Scientist: The target is an NlpC/P60 domain-containing protein from Gammaproteobacteria: MLFRALGLVGTPYRYGGNTPDSGFDCSGLIGYVYRDAAGIALPRSTRELISLRAPSVKREALQAGDLVFFATAGGGKVSHAGIYVGEGRFVHAPSSGGTVRLDSLSTAYWLKSYIDAKRVLSPDRLARTP

The starting design is a 79-residue minibinder: SKSFLKIFDETFEQFARDHPEVSKNQLKKIGEMGKMNGIFMYLRAVLKGPKLSEEELRQFIYGFMERVLNDPELRKYIQ

The predicted pose of the binder on its target:
Amino acid sequence: MLFRALGLVGTPYRYGGNTPDSGFDCSGLIGYVYRDAAGIALPRSTRELISLRAPSVKREALQAGDLVFFATAGGGKVSHAGIYVGEGRFVHAPSSGGTVRLDSLSTAYWLKSYIDAKRVLSPDRLARTP
Amino acid sequence: SKSFLKIFDETFEQFARDHPEVSKNQLKKIGEMGKMNGIFMYLRAVLKGPKLSEEELRQFIYGFMERVLNDPELRKYIQ
């Protein structure tokens, strides 16, 4: 897993990508992390992810692993997503052609576009794993 | 209980103190790589368990940065 984790650092954005070797788009990164870490198959699009039957989480109650959603320009609705990692930060693959990166919910761009968060893993799901 | 990002910052500061021969530019790159690698390891622990202790997190974070410094294949990313 060390080489896989290293491959995520600096991995270029690729439309439709969802592995370290092929690169990521935003929903591909989320799908990869949840499949690898928890064995959960998540939907492939941000629209499907925000529509999951999972609790919405208030910004003040965010915990590591929560999905965060953004409405970027042009879409009118959800168009980007990432994974919250604590202290106002989230990891994502930006669609602008960048690499997997860590950004802050408090910057003007991300604050303005923030729309929702969802907690996909619940105590019920964790209890079912062992 | 400390957040992962605070544990990372403390561990990186200790790593920097332990390696005065490493340039500030290389330290910045090692730190960026170590933070991202640590984030994915931490998310795996959060999502699947078992929880890692603070000491285990520090050891994983520190050990990865040591490997970046010492592994020829990984050093390419800090040039």

What does the site look like?

Colleague: All the structures and binding changes here are computed predictions, not observations. The binder's second helix lays Ile39, Phe40, Leu43 and Leu47 across a hydrophobic patch that includes target Val33, Tyr34, Ile83, Val85 and Leu102. At one edge, binder Ser3 hydrogen-bonds to target Glu87; at another, binder Arg44 and Lys48 rest against target Ala37.

Scientist: Say we put Leu5→Phe and Lys48→Arg into the binder. Gain, loss, or no real change?

Colleague: A large predicted gain, making this mutant the current lead. In the first helix, Phe5 keeps leucine's contacts with target Glu87 and Arg89 and also reaches the hydrophobic Val85 and Leu102. Arg48 still touches target Ala37, while binder Arg44 gains a salt bridge to target Asp36. The ring's reach plausibly helps, but neither substitution can take sole credit.

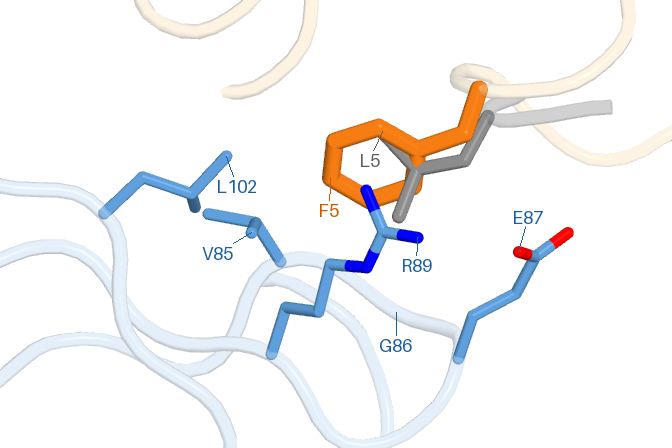
Leu5→Phe, with the old side chain gray, the new one orange, and target residues including Val85, Glu87, Arg89 and Leu102 blue. These views use one predicted model apiece and draw its polar contacts as dashes; the text follows the consensus of the predictions, so the two can differ.

Scientist: Would a mutant with Phe5→Gln and Arg44→Phe be preferred over the current lead?

Colleague: No, the lead is predicted to bind far better. The mutant has no reliable placement on the target. It gives up both the ring at position 5 and the charge that pairs with target Asp36, and either loss could matter.

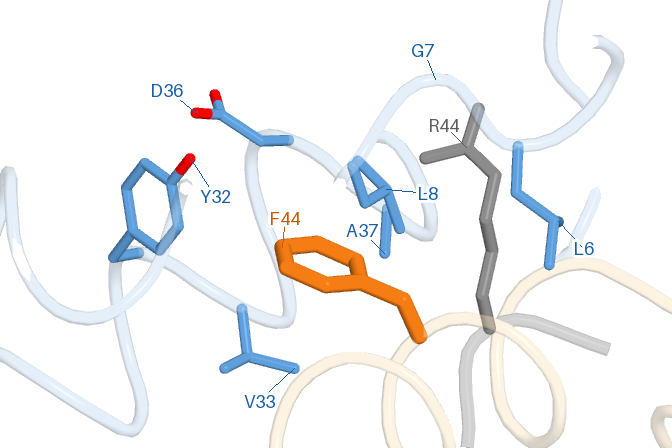
Arg44→Phe near target Val33, Asp36 and Ala37.

Scientist: How would you classify Met41→Trp with Arg48→Val: enhancing, neutral, or detrimental?

Colleague: Detrimental to predicted affinity. Neither residue at position 41 holds a steady target contact. Val48 touches target Ala38 as well as Ala37, and the binder shifts position, but the contacts don't clearly explain the loss.

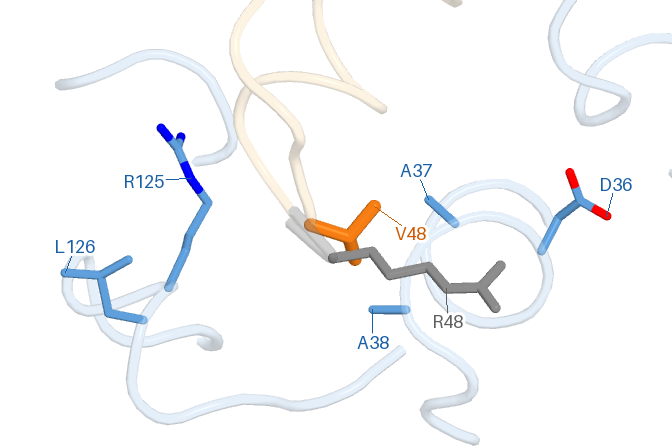
Arg48→Val near target Asp36, Ala37 and Ala38.

Scientist: After Leu43→Phe and Arg48→Pro, how well does it bind?

Colleague: Far less well, by prediction. Leu43 fits against target Ala64, Ile83 and Val85; phenylalanine loses Ala64 and adds Val33, Gly65 and Val91, possibly crowding the patch. Pro48 only grazes target Ala37 and Ala38 and may distort the binder's helix. More contacts need not mean a better fit.

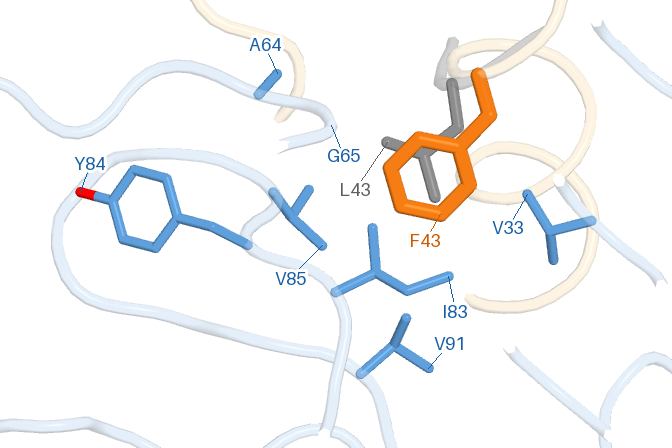
Leu43→Phe among target Val33, Gly65, Ile83, Val85 and Val91.

Scientist: Could Leu74→Tyr boost binding?

Colleague: No, predicted binding stays about level, so the lead is unchanged. Its Leu74, in the fourth helix, has no lasting target contact. Tyrosine reaches target Leu6, but that peripheral touch seems to add little.

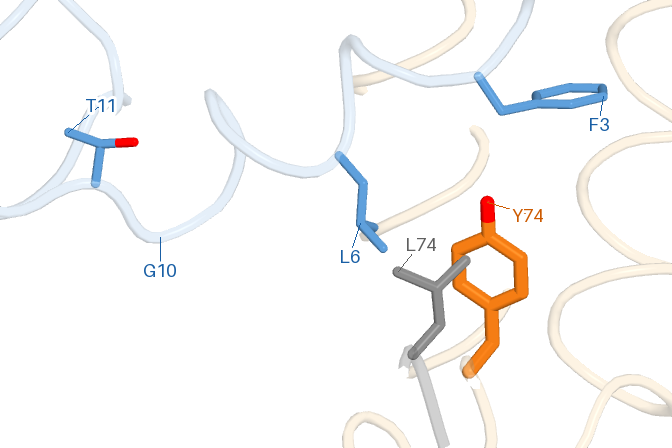
Leu74→Tyr near target Phe3 and Leu6.

Scientist: Say we introduce Leu43→Phe with Arg48→Gln. Gain, loss, or no real change?

Colleague: A large predicted loss, with no dependable bound arrangement. Glutamine suits helices, so proline cannot explain both Phe43 results. Suspicion falls on the bulky ring, although both mutants also lack binder Arg48.

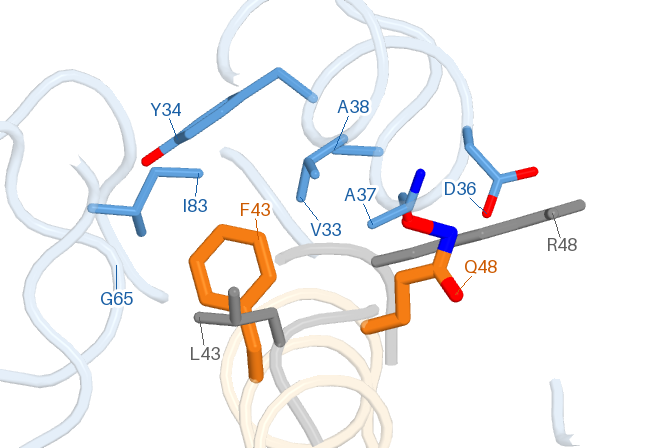
Leu43→Phe and Arg48→Gln with target Val33, Asp36, Ala37 and Ile83.

Scientist: Would Ile39→Pro be preferred over the current lead?

Colleague: No, the lead is expected to bind far better. Ile39 nestles against target Val85, Val91 and Leu102, whereas the mutant cannot be placed with confidence. Proline lacks the backbone hydrogen a helix needs, so it probably disturbs both the second helix and its packing.

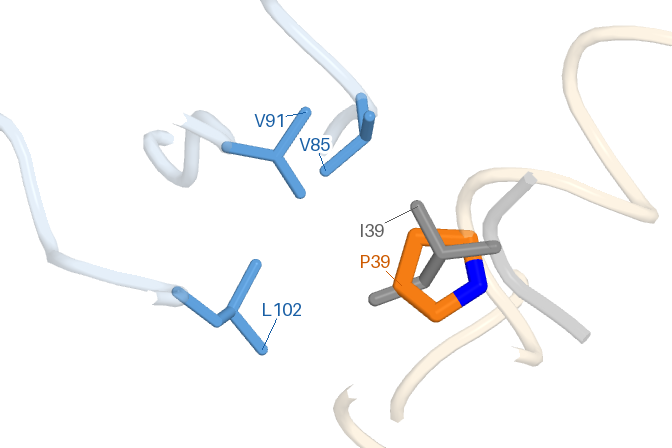
Ile39→Pro beside target Val85, Val91 and Leu102.

Scientist: Is Ser3→Arg enhancing, neutral, or detrimental?

Colleague: Detrimental, the prediction says. In this binder loop, arginine still touches target Glu87 but loses serine's hydrogen bond and forms no salt bridge. Binder Phe5 gains a backbone hydrogen bond to that glutamate, while binder Ile39 loses target Val91. A short hydroxyl apparently suits the spot better than a long, positive side chain.

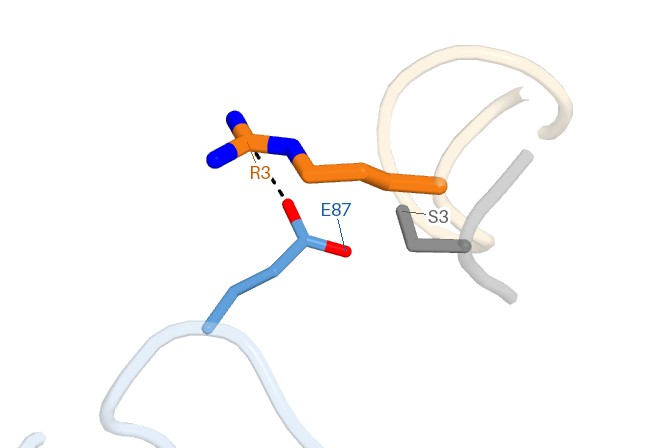
Ser3→Arg beside target Glu87.

Scientist: After Met36→Phe and Leu47→Ile, how well does it bind?

Colleague: About as well as before in the model, so neither is kept. On the second helix, Phe36 adds target Val91, Val100 and Leu102 to methionine's contact with Arg101. Ile47 keeps target Tyr34 and Ala37 but loses Leu121. The effects may cancel, or both may be small.

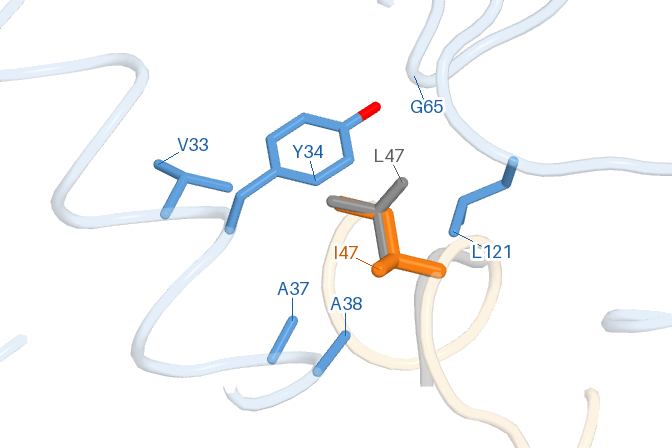
Leu47→Ile near target Tyr34, Ala37 and Leu121.

Scientist: Could Phe5→Asn strengthen binding?

Colleague: No, predicted binding falls sharply, and no convincing complex emerges. A small polar amide presumably cannot replace the ring against target Val85 and Leu102. This lone substitution shows that position 5 matters in its own right.

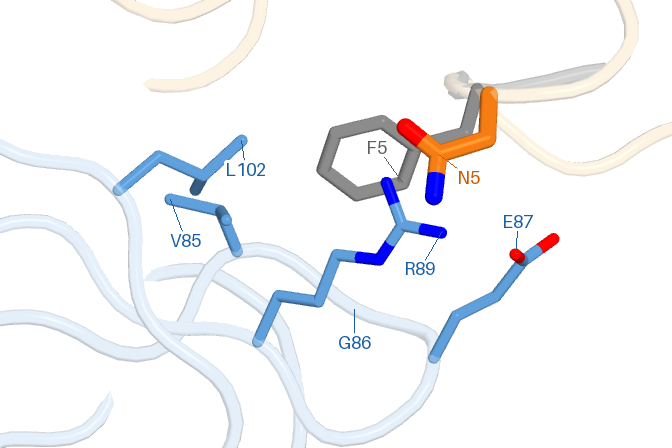
Phe5→Asn, overlaid on the lead's pose, with target Val85, Glu87, Arg89 and Leu102.

Scientist: Say we make Leu43→Lys and Phe60→Ser. Gain, loss, or no real change?

Colleague: A large computed loss, leaving the binder's position uncertain. Lysine would bring a charge against hydrophobic target Ile83 and Val85. Phe60, in the third helix, has no steady target contact, but serine there might loosen the binder's own core. Either could be responsible.

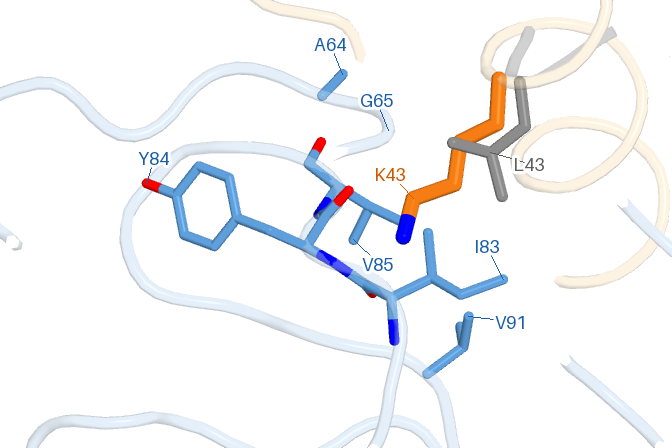
Leu43→Lys, overlaid on the lead's pose, with target Ala64, Ile83 and Val85.

Scientist: Would Pro50→Glu be preferred over the current lead?

Colleague: Yes, it is predicted to bind better and becomes the current lead. Neither residue at this loop position steadily touches the target, but binder Arg48 gains a hydrogen bond to the backbone of target Asp36. Perhaps removing the rigid proline lets the nearby helix end settle.

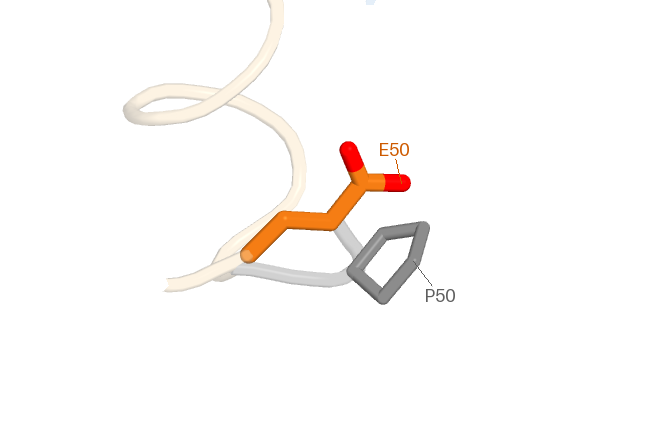
Pro50→Glu, with no target residue close enough to draw.

Scientist: How would you classify Ile39→Leu: enhancing, neutral, or detrimental?

Colleague: Detrimental to modelled affinity. Leucine keeps target Val85 and Leu102 but loses Val91. The two side chains are equally large and similarly hydrophobic, so isoleucine's branching close to the backbone probably fits better.

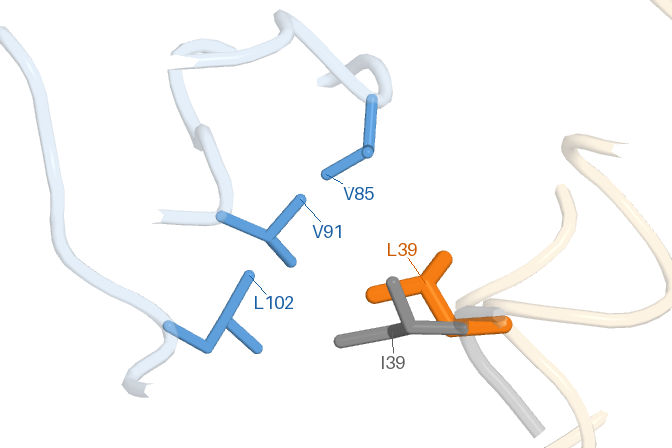
Ile39→Leu beside target Val85, Val91 and Leu102.

Scientist: After Ser3→Tyr and Lys35→Tyr, how well does it bind?

Colleague: Far less well, by prediction. On the second helix, Tyr35 replaces a like-charge encounter with target Arg89 by a hydrogen bond, and touches target Leu102. But Tyr3 lets go of target Glu87, and binder Phe5, Met36 and Phe40 lose target Leu102, Arg101 and Leu29, respectively. Those losses seem to outweigh the local gain.

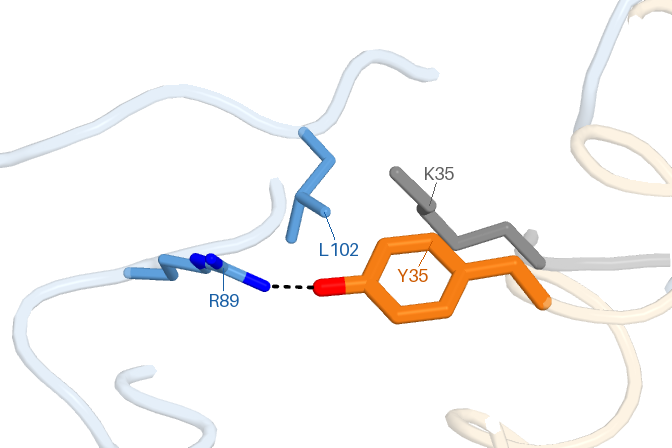
Lys35→Tyr beside target Arg89 and Leu102.

Scientist: Could Phe5→Trp with Asn37→Leu boost binding?

Colleague: No, the pair is expected to reduce it. Trp5 keeps phenylalanine's partners and hydrogen-bonds to the backbone of target Val85. Leu37, on the second helix, rests on target Leu2 and Ala5, which asparagine only brushes. Binder Lys35 no longer sits near target Arg89, but binder Ser3 loses its packing against target Glu87. The larger ring may unsettle that edge, though the contacts leave the cause unclear.

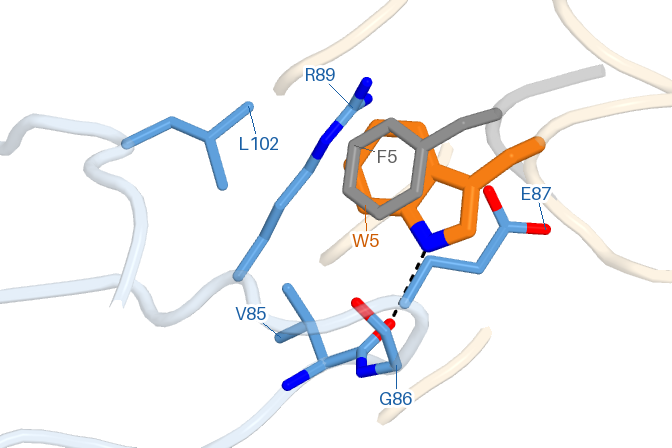
Phe5→Trp with target Val85, Glu87, Arg89 and Leu102.

Scientist: Say we introduce Met33→Arg and Ile39→Phe. Gain, loss, or no real change?

Colleague: A large predicted loss, without a trustworthy bound structure. Met33, on the second helix, only skims target Val9, whereas Ile39 sits in the hydrophobic patch. An oversized ring there would fit the other results at position 39, but the new charge may contribute.

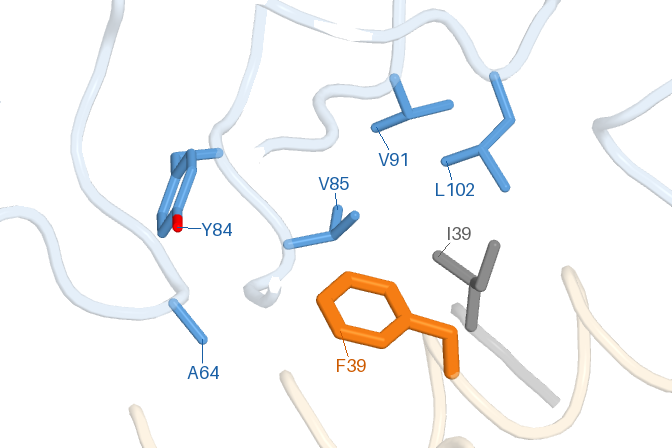
Ile39→Phe near target Val85, Val91 and Leu102.

Scientist: Which design comes out best overall?

Colleague: The one carrying Leu5→Phe, Lys48→Arg and Pro50→Glu, with a confidently modelled interface and far better predicted binding than the start: SKSFFKIFDETFEQFARDHPEVSKNQLKKIGEMGKMNGIFMYLRAVLRGEKLSEEELRQFIYGFMERVLNDPELRKYIQ

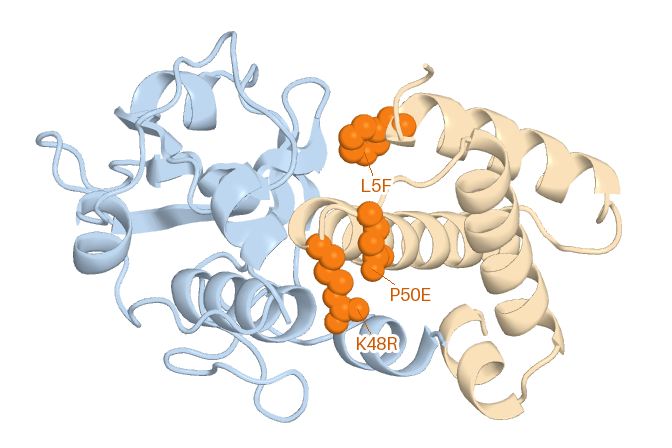
The whole final complex, with the target pale blue, the binder pale orange, and binder Phe5, Arg48 and Glu50 as orange spheres.

Scientist: So what does this target want from a binder?

Colleague: The predictions favor a closely fitted hydrophobic helix face. That means isoleucine at binder position 39, against target Val85, Val91 and Leu102, and leucine at 43, against target Ile83 and Val85. Binder Met36, Phe40, Tyr42, Val46 and Leu47 complete that face, and phenylalanine at 5 extends it.

Around it, they favor polar anchors: binder Ser3 for target Glu87, binder Arg44 for the charge of target Asp36, and binder Arg48 for the target backbone at Asp36 and Ala37, with glutamate preferred to proline at binder position 50.

They argue against proline in the contact helix, polar replacements at 5, reshaping 39, and large side chains at 3. Bulk or charge at 43 also looks unfavorable, though that evidence comes only from paired substitutions.